# Exploring a minibinder for a Paenibacillus DUF7660 protein

The target is a DUF7660 family protein from an unclassified Paenibacillus, possibly a single domain of it: MGKPNDLIDHIKTKEDFIQFVSLLRDNLAHKPEEWENRALADYFDAIESWMQDMDGFYQNQNKETPADASWQLFASILMAAKYYE

The starting design is a helical minibinder of 93 residues: SSEEERLIRKVIEKARELGEEGDYYGAVKVTASAFYEPLPPFGRKNRDKLKELKEKAQEARKELKETGDEEKFREKSKEIMEEYLEIYEEALQ

Co-folded model of the target and the binder:
Amino acid sequence: MGKPNDLIDHIKTKEDFIQFVSLLRDNLAHKPEEWENRALADYFDAIESWMQDMDGFYQNQNKETPADASWQLFASILMAAKYYE
Amino acid sequence: SSEEERLIRKVIEKARELGEEGDYYGAVKVTASAFYEPLPPFGRKNRDKLKELKEKAQEARKELKETGDEEKFREKSKEIMEEYLEIYEEALQ
């Protein structure tokens, strides 16, 4: 699947992350109807709420939440905030 | 879709396991966070209710921080967990 979620698995570097952010920005511009959190305040609220709840996401996959920050983790948070309400 | 149904069943199973262990807020986290990428169409269909539940969970956390009342938090968490599970179970109908 060519979804942004598939791209997250391949993010290793800062440049990969920059490219991801560009794709996310373009996705908002071209397919805003896919976004539950389109206002900036709603997006920041979603980031906060997701970070509070994201252990559940990893638990569903029988994984531990990453202990360290990484470009991949940052991308996953930004992608989740598109949908998380 | 059958893949969507499988994911929904997996979430229900995990949340019920946590609920049976008394970890109600853990079950809330599992159900709330499941509306990440493989379930966006399901999340869009239920968005008003899911937003209401997220707000209830945020309010419960705020009350716990302000009052220290862990038993009330546990009771609220169970209520929220049950509402999330109801949404998921209806999605399988």
């Amino acid at each position: 699947m060519g979804k942004p979620n598939d791209l997250i698995d391949h993010i290793k570097t800062k440049e990969d992350f920059i490219q991801f952010v560009s794709l996310l920005r373009d996705n908002l511009a071209h397919k805003p109807e896919e976004w539950e959190n389109r206002a900036l305040a709603d997006y920041f609220d979603a980031i906060e709420s997701w970070m509070q709840d994201m252990d559940g996401f990893y638990q569903n996959q029988n994984k531990e939440t990453p202990a360290d920050a990484s470009w991949q983790l940052f991308a996953s948070i930004l992608m989740a905030a598109k949908y998380y309400e | 879709s059958s893949e969507e149904e499988r994911l929904i069943r997996k979430v229900i199973e995990k949340a019920r396991e946590l609920g049976e262990e008394g970890d109600y807020y853990g079950a809330v986290k599992v159900t709330a966070s499941a509306f990440y990428e493989p379930l966006p169409p399901f999340g869009r269909k239920n968005r008003d209710k899911l937003k209401e539940l997220k707000e209830k969970a945020q309010e419960a956390r705020k009350e716990l921080k302000e009052t220290g009342d862990e038993e009330k938090f546990r009771e609220k968490s169970k209520e929220i967990m049950e509402e999330y599970l109801e949404i998921y179970e209806e999605a399988l109908q």

The site on the target includes the aromatics W50, F57, Y83 and Y84, the polar S49, Q52, Q59 and N60, and the acidic E36, D45, D53, D55 and E85. All structures and outcomes here come from prediction, and no binding has been measured.

Every change is made in the binder. Each design is compared with the working design, the best so far, and replaces it only if it comes out ahead.

## 1. S33L

S33, in helix 2, rests against the target's W50 and F57 and hydrogen-bonds to the F57 backbone. Would S33L be worth keeping? No, predicted binding declines.

The binder no longer settles into a reliable pose. Leucine may be too bulky here, and it has no hydroxyl to offer the backbone.

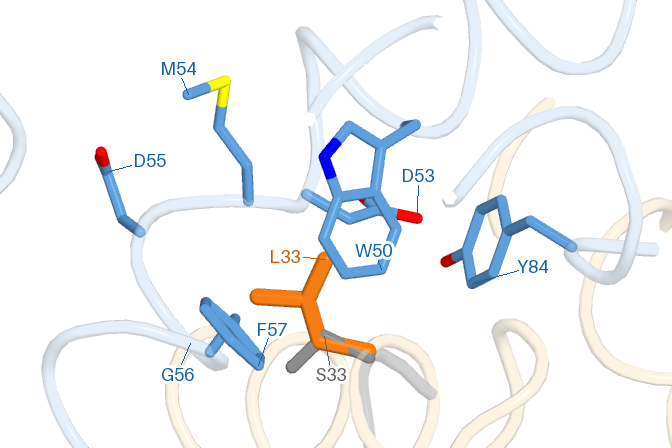
S33L, laid onto the earlier pose near target W50 and F57, with the old side chain gray, the new one orange and target residues blue. Throughout, dashed lines are the polar contacts of just the one model drawn; the text follows the consensus of the predictions, so the two can differ.

## 2. S33E/E37Y

S33 lies against target W50 and F57, while E37, in the following loop, grazes target M79 and Y83. Is S33E/E37Y predicted to strengthen or weaken binding? To weaken it.

Again the pose is uncertain. Crowding at position 33 is plausible, but either change could be responsible.

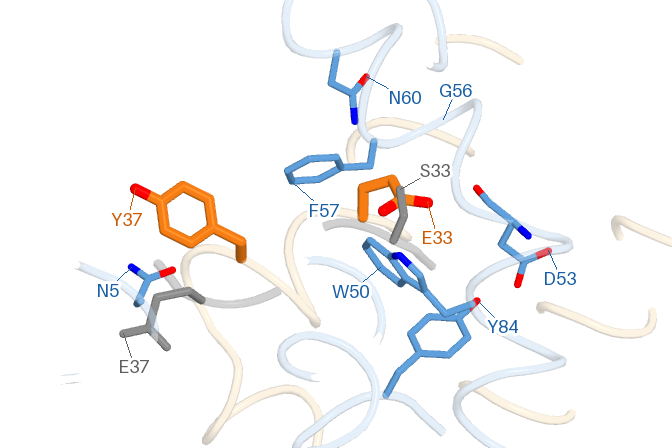
S33E/E37Y, with target W50, F57 and Y84.

## 3. K10Q/Q58K

K10, in helix 1, hydrogen-bonds to the backbone of target N60, and Q58, in helix 3, to target S49. Does K10Q/Q58K send predicted binding up, down, or nowhere? Up, and this becomes the working design.

Q10 only brushes N60, while K58 forms a salt bridge with target D45. That charge pairing is a likely contributor, though neither change is tested alone.

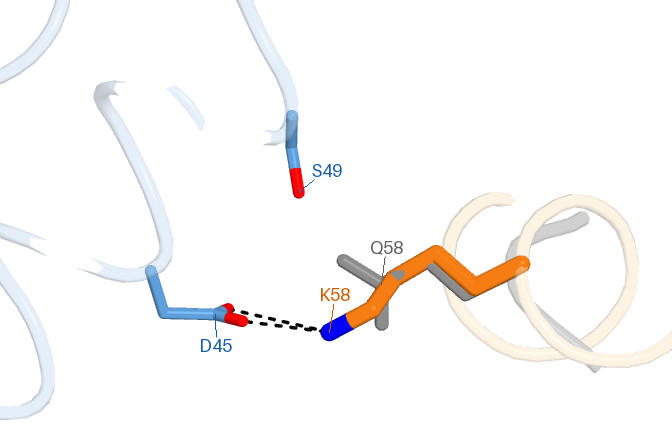
Q58K, with target D45 and S49.

## 4. V28R/P40R

Neither V28, in helix 2, nor P40, at the start of helix 3, makes lasting contact with the target. Can you tell what V28R/P40R does to predicted affinity? It raises it greatly, and both changes are carried forward.

R28 pairs with target D53, and R40 lies against target Y83. The binder's Y36 gains contact with target Y84, while its K54 loses Y84 and a hydrogen bond to target E85. Arginine can suit both acids and aromatic rings, but the credit cannot be divided here.

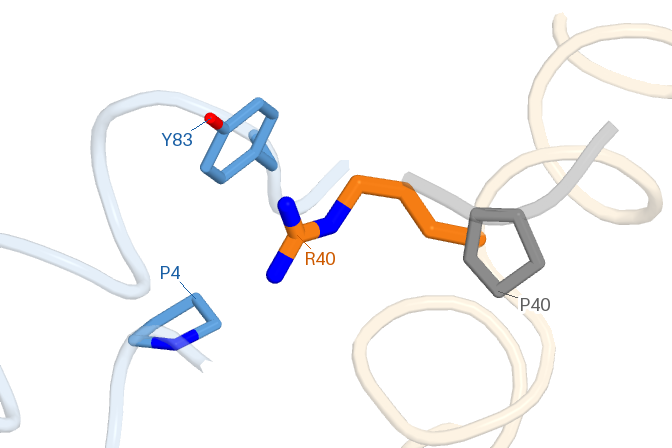
P40R, with target P4 and Y83.

## 5. R47K

R47, in helix 3, forms a salt bridge with target E36 and touches target E85. What does R47K do to predicted affinity? Nothing meaningful, so R47 stays.

Lysine gives up E85 but keeps the bridge to E36, suggesting that either positive side chain serves.

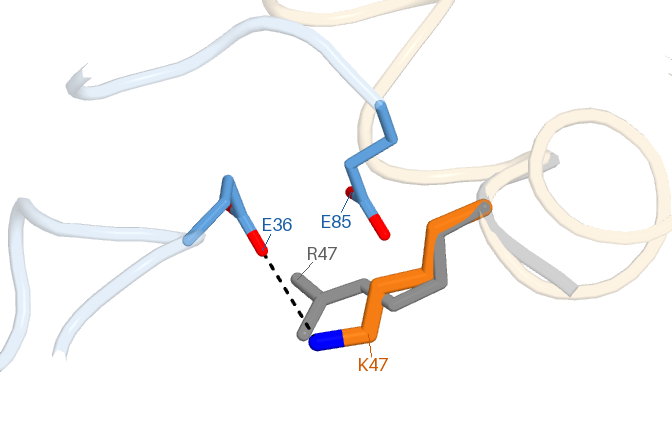
R47K, with target E36 and E85.

## 6. R28V/R40A

R28 pairs with target D53, and R40 rests on target Y83. If R28V/R40A were adopted, would it help? No, predicted binding falls.

Both contacts vanish, and the binder's K54 trades a salt bridge with target D45 for a hydrogen bond to the target's E85 backbone. At least one arginine seems useful, but this pair cannot say which.

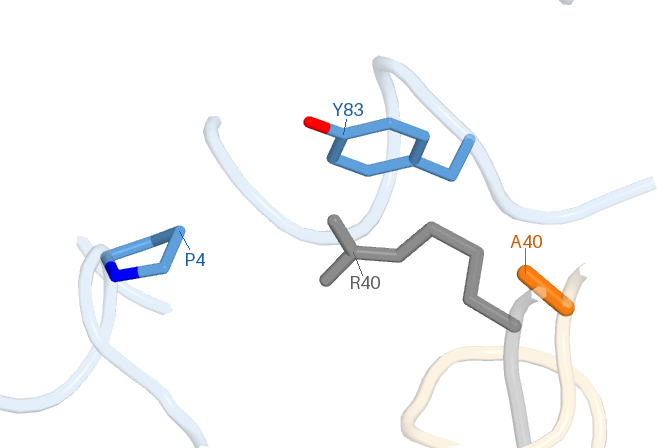
R40A, with target P4 and Y83.

## 7. K14E

K14, in helix 1, leans on target Q59. Should we expect K14E to strengthen or weaken binding? The prediction is weaker binding.

E14 keeps that contact and even adds a hydrogen bond to Q59, so contacts do not explain the loss. Negative charge may be unwelcome near this acidic surface.

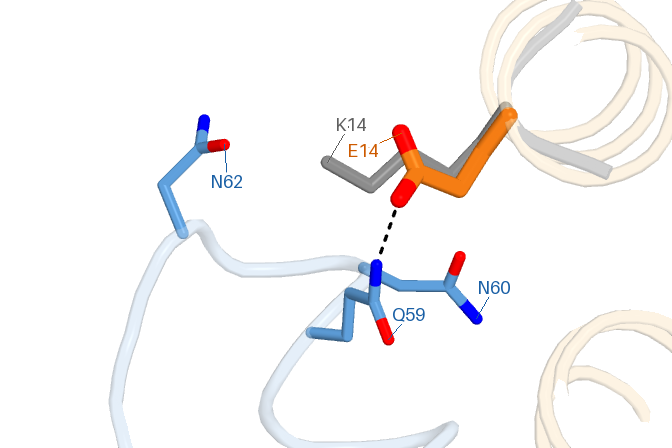
K14E, with target Q59, N60 and N62.

## 8. R40E

R40 sits against the ring of target Y83. Up, down, or flat: where does R40E take predicted binding? Far down.

Glutamate still touches Y83, but the binder's Y36 loses target Y84, and its K51 loses a salt bridge with target E85. Touching the ring is evidently not enough, and the charge at position 40 probably matters.

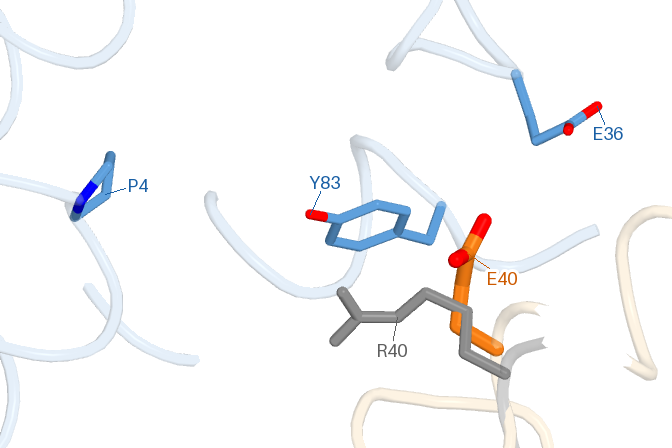
R40E, with target P4, E36 and Y83.

## 9. R28I

R28 forms a salt bridge with target D53. What would you say R28I does to affinity? It raises predicted affinity, and I28 joins the working design.

Isoleucine makes no lasting target contact, and the binder's Y36 loses target Y84, so the interface offers no explanation. Isoleucine may support the binder's own fold. Since the bridge is dispensable, R40 looks the likelier source of the gain in design 4.

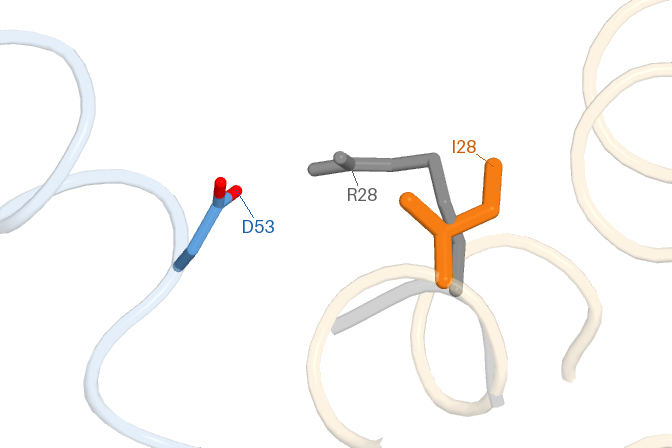
R28I, with target D53.

## 10. I28R/R74K

Neither I28 nor R74, in helix 4, steadily touches the target. What does I28R/R74K do to the binder's predicted affinity? It lowers it.

The bridge to target D53 returns and the binder's V30 gains contact with target G56, while K74 makes no steady contact. The loss agrees with design 9's preference for isoleucine, though R74K may contribute.

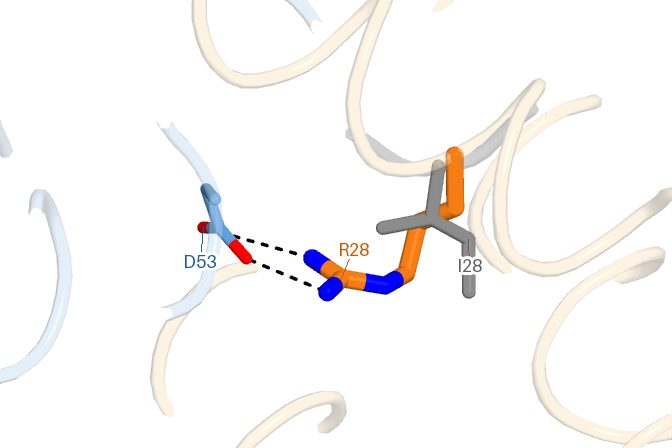
I28R, with target D53.

## 11. R47K/K65A

R47 now forms salt bridges with target E36 and E85, while K65, further along helix 3, has no regular partner on the target. Would R47K/K65A be worth adopting? Not especially; predicted binding barely moves, and neither change is kept.

K47 holds on to E36 alone. As in design 5, that appears sufficient, and alanine at 65 has no interface contact to disturb.

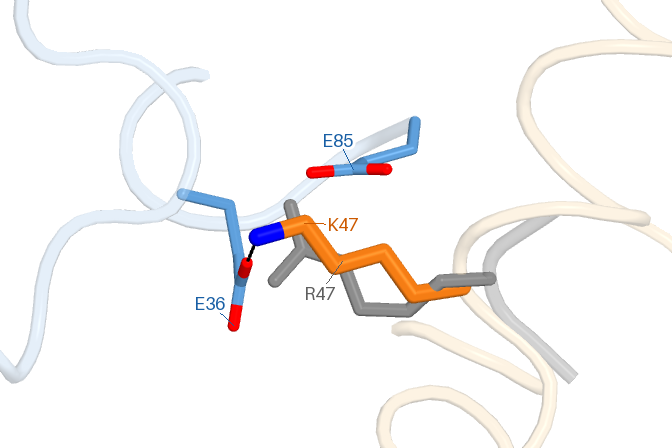
R47K, with target E36 and E85.

## 12. S33D

S33 nestles against target W50 and F57, hydrogen-bonding to the F57 backbone. Is S33D predicted to strengthen or weaken binding? To weaken it severely.

Aspartate keeps those contacts and adds packing and a backbone hydrogen bond with target G56. The cost of burying a charge beside aromatic rings probably outweighs these additions.

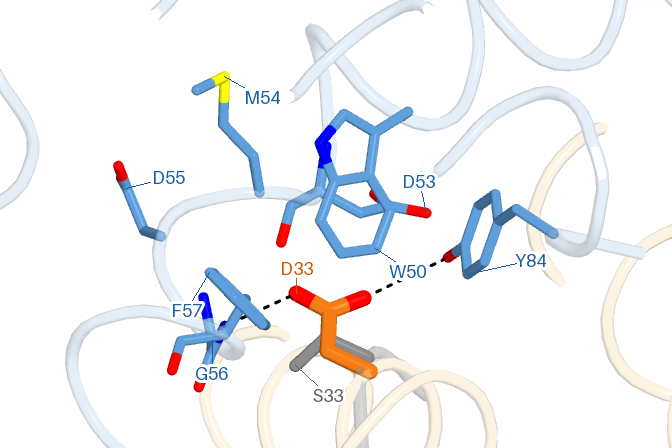
S33D, with target W50, G56 and F57.

## 13. A34G/K54R

A34, in helix 2, skims target N60. K54, in helix 3, pairs with target D45 and both touches target E85 and hydrogen-bonds to its backbone. Does predicted binding go up, go down, or stay flat with A34G/K54R? It goes down.

G34 still skims N60. R54 keeps the D45 bridge, touches target S49 and E85, and shifts its hydrogen bond to the target's Y84 backbone. These contacts show no clear cause; glycine might loosen helix 2, but it is not tested alone.

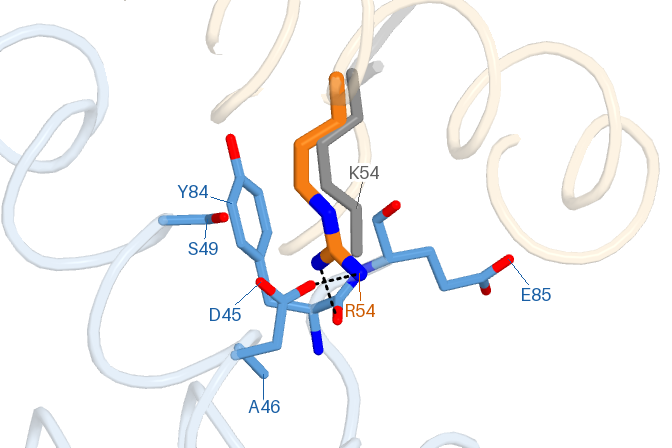
K54R, with target D45, S49, Y84 and E85.

## 14. S33Q/R47A

S33 fits against target W50 and F57, and R47 bridges to target E36 and E85. Can you say what S33Q/R47A does to predicted affinity? It lowers it sharply.

Q33 only grazes target W50, N60 and Y84, and A47 loses both bridges. The binder's Y36 leaves W50 while its A34 moves onto it, suggesting a shifted interface. Either change could drive the loss.

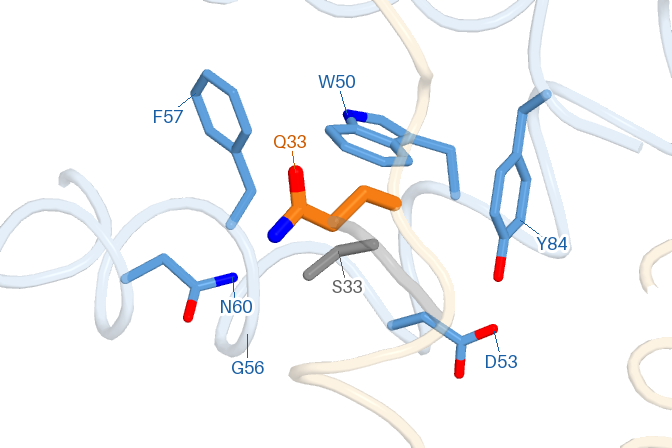
S33Q, with target W50, F57, N60 and Y84.

## 15. E52K/K54R

E52, in helix 3, has no steady target contact, while K54 engages target D45 and E85. What does E52K/K54R do to predicted affinity? It holds about steady, and the working design stands.

K52 finds no partner, and R54 rests on target S49 and E85 without the D45 bridge. This hints that A34G caused the loss in design 13, though E52K could be masking a cost of K54R.

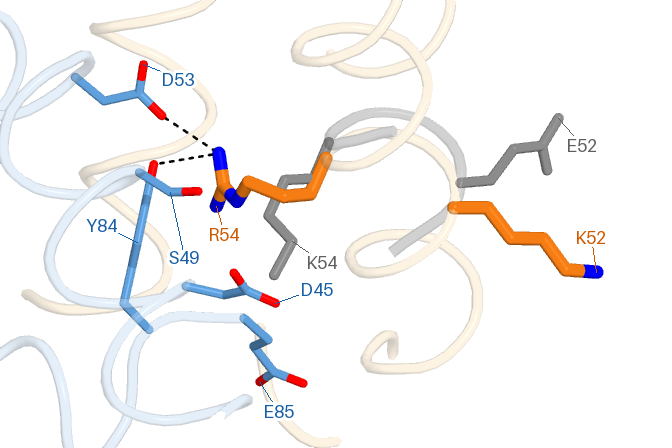
E52K/K54R, with target D45, S49 and E85.

## 16. K29N

K29, in helix 2, lies against target D53 and forms a salt bridge with target D55. Would K29N be worth keeping? No, binding is predicted to decline.

Asparagine still touches D53 but loses the bridge. The binder's Y25 gains a hydrogen bond to target Q52, and small contacts appear elsewhere, but they apparently cannot replace lysine's charge and reach.

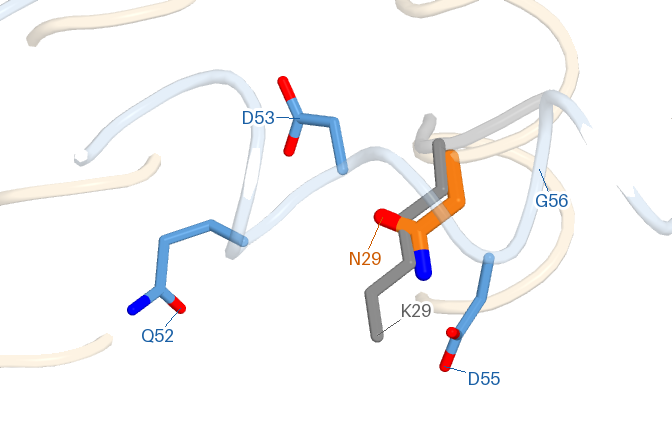
K29N, with target D53 and D55.

## What this target wants

The best overall is design 9, which differs from the start by K10Q/V28I/P40R/Q58K: SSEEERLIRQVIEKARELGEEGDYYGAIKVTASAFYEPLRPFGRKNRDKLKELKEKAKEARKELKETGDEEKFREKSKEIMEEYLEIYEEALQ

Its modelled interface is confident, and its predicted binding is far better than the starting design's.

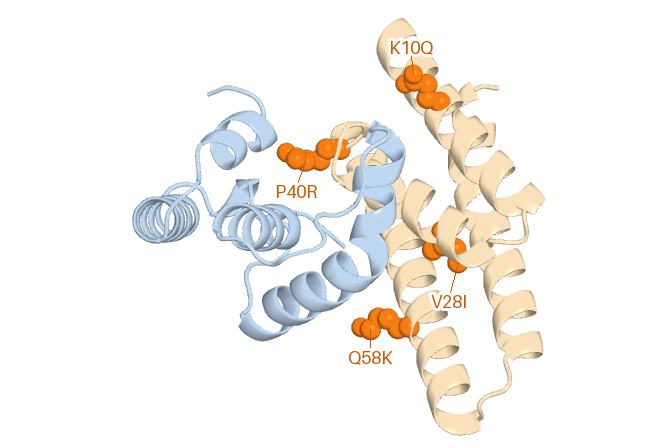
The final complex, with the target pale blue, the binder pale orange and side chains that differ from the start as orange spheres.

At the center, the predictions favor a small, neutral serine at binder position 33, against target W50 and F57. Every design with a larger or charged residue there fares worse. The binder's V30 and Y36, never varied, supply neighboring contacts, with Y36 lying across target W50, F57, A80 and Y83.

Around that center, they favor long, positive side chains on the binder: R40 on target Y83, K29 with target D55, arginine or lysine at 47 with target E36, and probably K54 and K58 with target D45. Lysine is also preferred to glutamate at 14, near target Q59.

The predictions argue against acids at binder positions 14, 33 and 40 and, less certainly, glycine at 34. They also caution against chasing contacts for their own sake: at position 28, an isoleucine with no steady target contact does better than an arginine with a salt bridge.